# Substitutions in a nanobody against a HicB family protein

Target, a HicB family protein from Actinomycetota: MKTYQASVERDGKFWLIHIPGIGVTQARHLRELDEMARDLVVAMTGETPDSFSLEVTTRLPEEVQEHLRKAAQLRAESSRTQSEAAAEIRIAARQLVDAGLPLRDVGKLLGVSYQRAHQLAS

Starting nanobody, numbered sequentially rather than by an antibody scheme: QVQLQESGGGSVQAGGSLTLSCAASGYGFSRSFMGWFRQAPGKENEGVAAINSSGSGATYADSVKGRFTISRDNAKDTVYLRMNSLKPEDTAIYYCASLGRDPDTNKRKLYWGQGTQVTVSS

Backbone model:
Amino acid sequence: MKTYQASVERDGKFWLIHIPGIGVTQARHLRELDEMARDLVVAMTGETPDSFSLEVTTRLPEEVQEHLRKAAQLRAESSRTQSEAAAEIRIAARQLVDAGLPLRDVGKLLGVSYQRAHQLAS
Amino acid sequence: QVQLQESGGGSVQAGGSLTLSCAASGYGFSRSFMGWFRQAPGKENEGVAAINSSGSGATYADSVKGRFTISRDNAKDTVYLRMNSLKPEDTAIYYCASLGRDPDTNKRKLYWGQGTQVTVSS
């Protein structure tokens, strides 16, 4: 039994269905995809609808993918800047301790608990 | 039962144009994919073009892309194949086809017209 691959992506107000070696068509709603893809194969090959299998893969629109990539980039930058801030706070805590400040005062100045000031200066 | 009547075939010189039409009628006809197949002498039947039920999505065999255009008028239940830049290898019997349902099994199947000859001379 032959298997056809159908890739689906958003194109304007329609879902574009592409079947390599067969052709393309459009559907308005996701629920129509299987029927429309099957009908496309039948209409272009003349095969009976139950003589082949379909595998349908839906891809996100390029504009959506671009926004998702941007969000991932911003999240990675946020993680990096958080790590940098933590490193700077550790340096500040150590310099205050080396300057002779009690850990309770270091904690107050850095806006952290006494226990956290101890960890940062260790 | 579903009846498909092709018209518009004939003889034309290479580089010429023809427009085929296919009117659908009969008990059990419902709007669905419609398309065109062709069979040249000594060759197997091949899909040429197909159009979905709304007319919003059309597909073409690679051999006719850019030269042939399928369209439909759902008010008349008629599909058209405009063939431009015709070549001798386009010579074939062209068959209209429509997806419908077998009234006995309720399964989808293609219904076929009687065919119209297109002859392209060099």

All structures and outcomes here are computed predictions, not assay measurements.

## Round 1

The substitution is L to Y at position 110 in the binder's CDR3, where leucine rests against target V42 and G46. In this model, the change appears to leave the binder worse at binding the target. The variant cannot be placed reliably, but the larger ring may fit poorly at this helix end. The starting design remains the current lead.

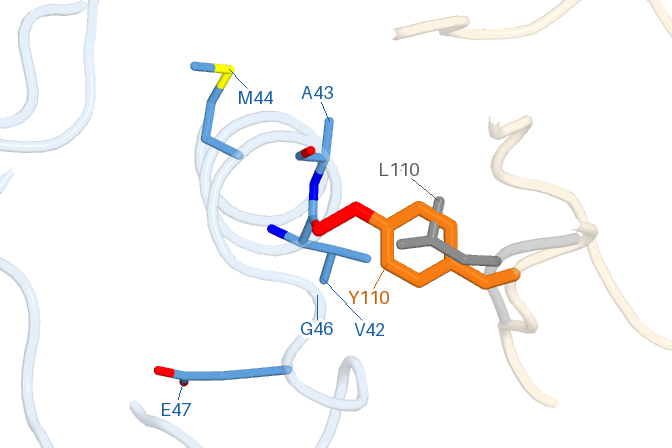
L to Y at position 110, with the old side chain gray, the new one orange and target residues, including V42 and G46, blue. In every panel, a dashed line is a polar contact in that particular model; the text goes by what most predictions agree on, which may be fewer bonds.

## Round 2

This round combines F to Y at position 33 (CDR1) with T to D at position 59 (CDR2). F33 contacts target T25, M36, D39, L40 and A43, while T59 meets target G23, L40 and M44 and hydrogen-bonds to the V24 backbone. The modelled variant is seemingly a much weaker binder than the current lead. Its placement is uncertain. Burying a charge beside target L40 and M44 could be costly, though this round does not separate the substitutions.

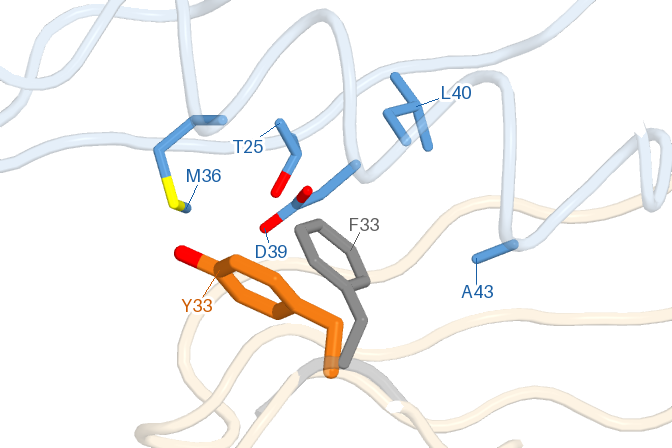
F to Y at position 33, overlaid on the earlier design's pose, near target T25, M36 and L40.

## Round 3

N to T at position 52 alters a CDR2 residue that only grazes target T25, Q26 and M36. This binder is predicted to bind more weakly than the current lead. No dependable complex emerges, and such light contacts explain little. Branched threonine may disturb the local backbone shape.

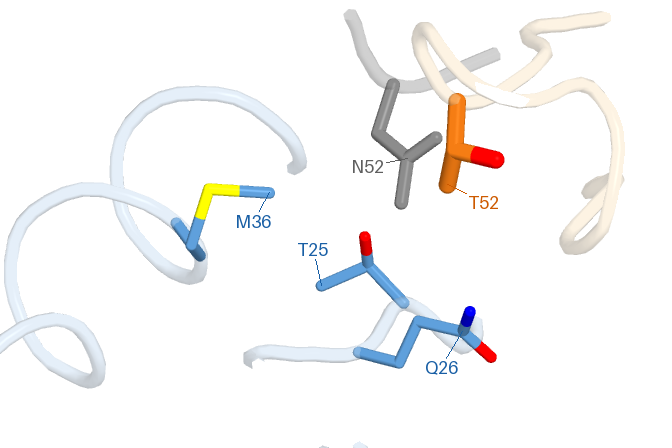
N to T at position 52, near target T25, Q26 and M36.

## Round 4

F to H at position 33 changes the ring lying against the target helix, and R to M at position 108 changes a CDR3 residue salt-bridged to target E35 and D39. Per the model, binding falls sharply relative to the current lead. The new contacts are unresolved. The more polar ring, the missing charge or both could be responsible.

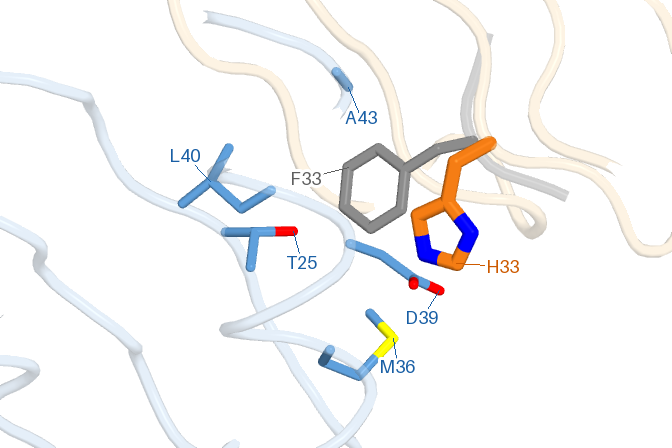
F to H at position 33, overlaid on the earlier design's pose, near target M36, D39 and L40.

## Round 5

A to S at position 50 affects a CDR2 residue nestled against target A43 and M44. Bearing this substitution, the binder is expected to bind less strongly than the current lead. The model settles on no clear arrangement, but a hydroxyl probably suits this nonpolar patch poorly.

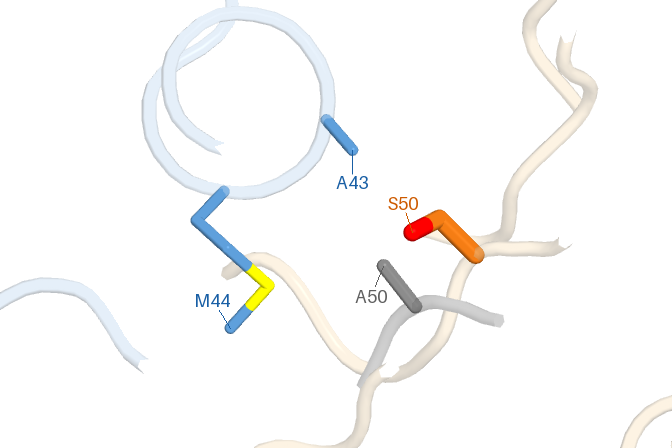
A to S at position 50, beside target A43 and M44.

## Round 6

F to Y at position 33 is paired with T to N at position 59. Both original residues span the target's strand and helix, sharing a contact with its L40. In this model, the pair appears to improve binding, and the variant becomes the current lead.

Y33 hydrogen-bonds to target T25 and retains D39, L40 and A43, though not M36. N59 keeps threonine's contacts, including the backbone hydrogen bond, while binder L99 loses target V42. The new hydroxyl bond may help, but neither substitution can claim the gain alone. Round 2 differs only at position 59, so alongside Y33 the model prefers neutral asparagine to charged aspartate.

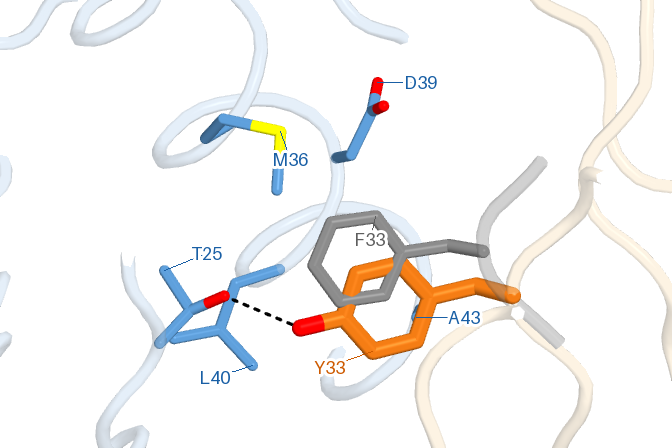
F to Y at position 33, near target T25, D39, L40 and A43.

## Round 7

R to Q at position 108 replaces a residue that forms a salt bridge with target D39 in the current lead. Modelled with the target, the variant is seemingly a far weaker binder. It has no trustworthy bound position. Glutamine is polar but neutral, suggesting that this acidic part of the helix needs arginine's charge or reach.

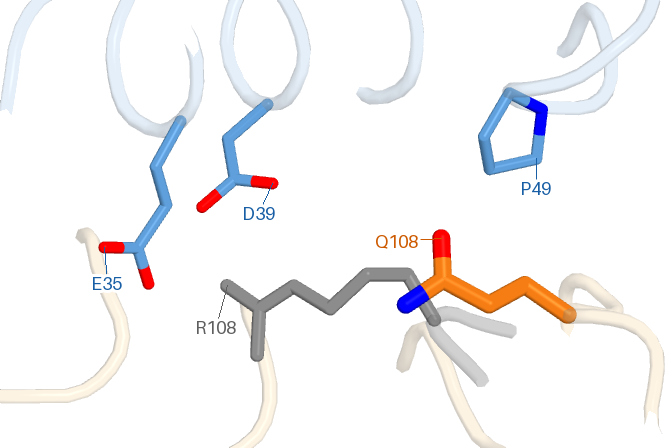
R to Q at position 108, near target E35, D39 and P49.

## Round 8

P to A at position 103 alters a CDR3 residue with no lasting target contact. This binder is predicted to bind about as strongly as the current lead, which is retained. A103 also stays off the target, and a salt bridge between binder K107 and target D50 appears without evident benefit.

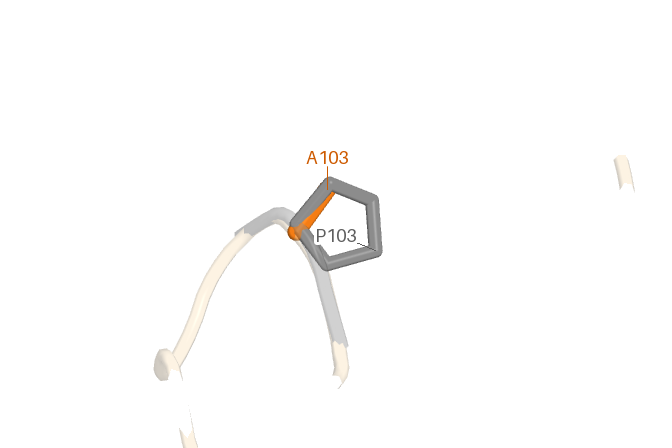
P to A at position 103, with no target residue close enough to draw.

## Round 9

Y to L at position 33 accompanies N to T at position 59. The outgoing residues hydrogen-bond to target T25 and the V24 backbone, respectively, and both touch the helix. Per the model, binding drops far below that of the current lead, and no reliable complex is found. The variant differs from the starting design only at position 33, which suggests that leucine cannot replace a broad aromatic ring there.

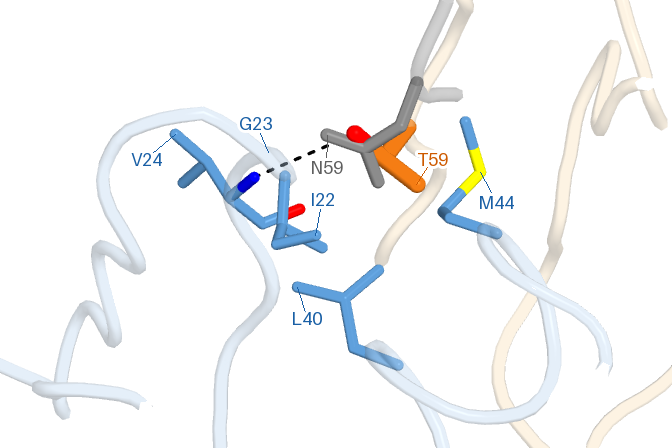
N to T at position 59, near target G23, V24, L40 and M44.

## Round 10

The substitutions are G to L at position 57 (CDR2) and L to V at position 99 (CDR3). G57 makes no consistent contact, and L99 touches target D39. Bearing both, the binder is expected to bind more strongly and becomes the current lead.

L57 lies against target T25 and Q26, and V99 meets target D39, V42 and A43. Binder S56 gains a hydrogen bond to target Q26, and binder R108 now touches target E35. Wider coverage of the strand, a snugger fit on the helix or both may explain the gain.

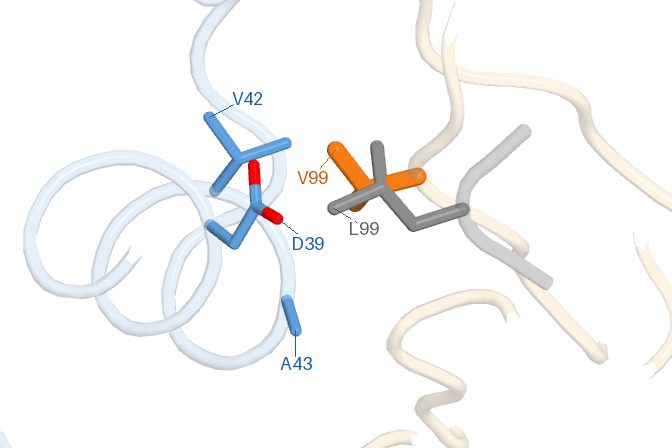
L to V at position 99, near target D39, V42 and A43.

## Round 11

N to P at position 52 replaces a residue that now just brushes target Q26. In this model, proline appears to leave the binder better at binding, and this variant becomes the current lead. P52 only skims target T25 and M36. Binder Y33 gains contact with M36, while binder S56 loses its bond to target Q26. Unlike threonine, proline may hold CDR2 in a favorable shape.

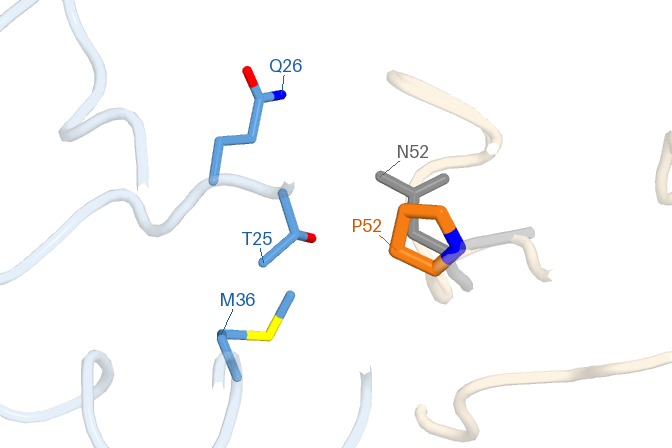
N to P at position 52, near target T25, Q26 and M36.

## Round 12

A to T at position 58 changes a CDR2 residue without a stable target contact. The modelled variant is seemingly no different as a binder, and the current lead stands. T58 likewise finds no partner, which probably explains the tolerance.

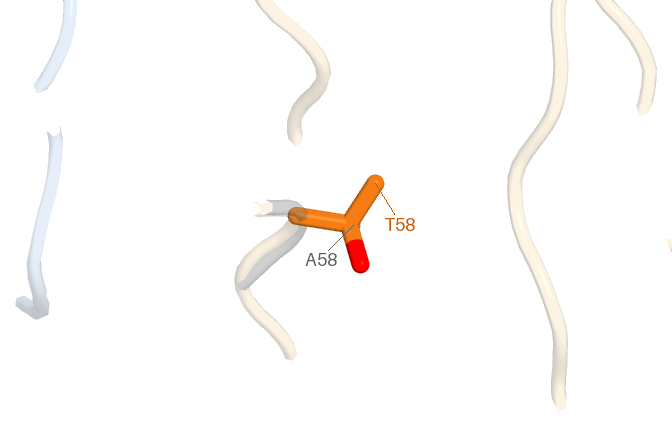
A to T at position 58, with no target residue within drawing range.

## Round 13

A to T at position 58 returns with N to G at position 106 (CDR3). Neither original residue steadily engages the target. Predicted binding is about as strong as that of the current lead, and neither substitution is kept. Both new residues also remain outside the interface.

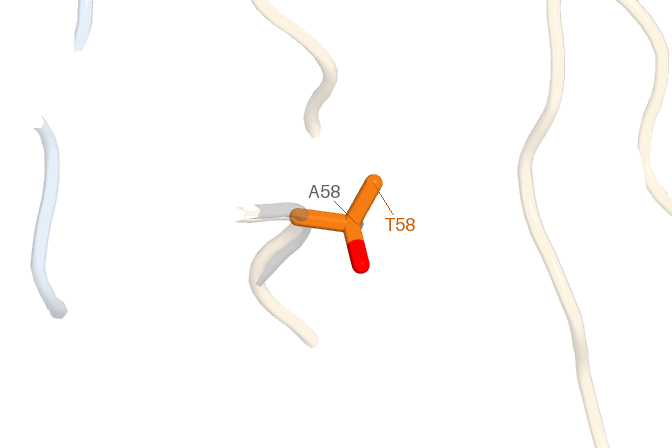
A to T at position 58, with no target residue near enough to show.

## Round 14

A to V at position 50 is combined with S to L at position 54, both in CDR2. A50 sits against target A43 and M44, whereas S54 has no regular contact. Per the model, binding moves steeply downward from the current lead.

V50 keeps the same partners, and L54 gains none. Binder S32 and Y33 gain hydrogen bonds to target D39 and the M36 backbone, respectively, but framework W112 loses target G46. Valine's bulk may shift the binder on the helix, although an effect of L54 cannot be excluded.

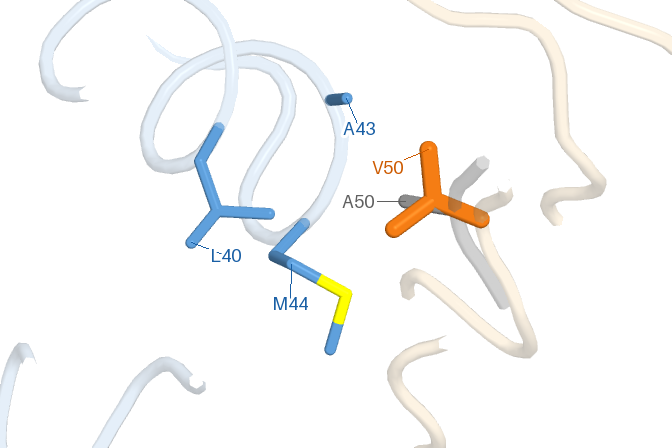
A to V at position 50, near target L40, A43 and M44.

## Round 15

Y to R at position 33 comes with A to L at position 50. Y33 bridges target T25 and the helix, and A50 abuts target A43 and M44. With these substitutions, the binder is expected to bind far less strongly than the current lead. Its contacts cannot be assigned with confidence. Loss of the ring and crowding at position 50 are both plausible causes.

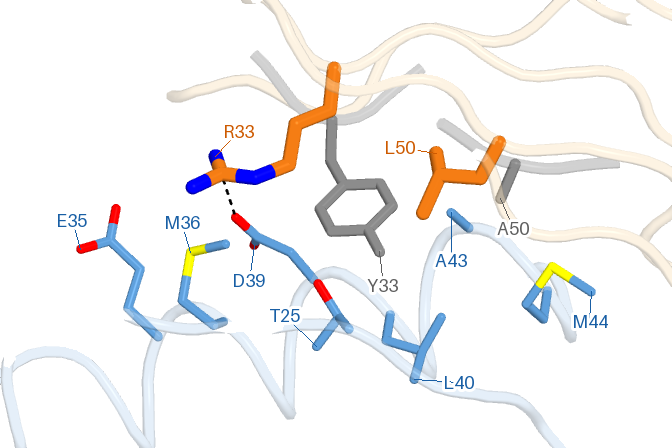
Y to R at position 33 and A to L at position 50, near target T25, D39, A43 and M44.

## The best design and what the target favors

The best design, from round 11, carries Y33, P52, L57, N59 and V99. It has a confidently modelled interface and is predicted to bind far better than the start.

Final sequence: QVQLQESGGGSVQAGGSLTLSCAASGYGFSRSYMGWFRQAPGKENEGVAAIPSSGSLANYADSVKGRFTISRDNAKDTVYLRMNSLKPEDTAIYYCASVGRDPDTNKRKLYWGQGTQVTVSS

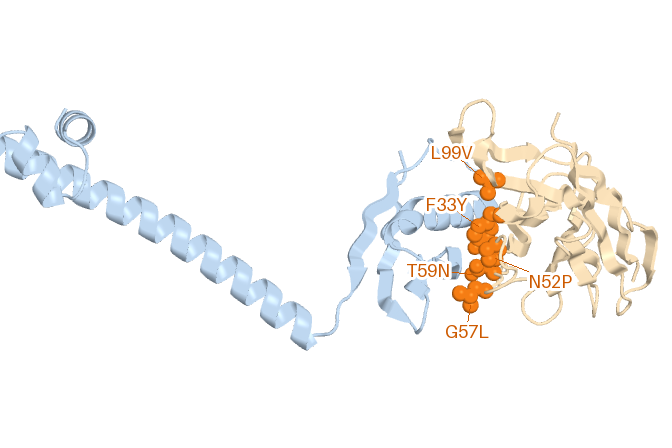
The final complex, with the target pale blue, the binder pale orange and side chains that differ from the start as orange spheres.

The predictions favor a binder that covers both the target's E35 to T45 helix and its G23 to Q26 strand. Bridging them calls for an aromatic ring at binder position 33 and a neutral polar residue at 59, with Y33 and N59 the best pair tried. Position 50 appears to need a small nonpolar side chain, proline is preferred at 52, and nonpolar L57 and V99 help as a pair. Binder R108 supplies positive charge to target E35 and D39, joined at E35 by binder R101, while binder F37, L110 and W112 cover the helix end around target G46.

The predictions argue against neutralizing R108 or introducing S50, T52 or Y110 into the binder. On the evidence of paired substitutions, they also disfavor D59, extra bulk at 50, and H, L or R at 33. The substitutions tried outside the interface, at 58, 103 and 106, offer no predicted gain.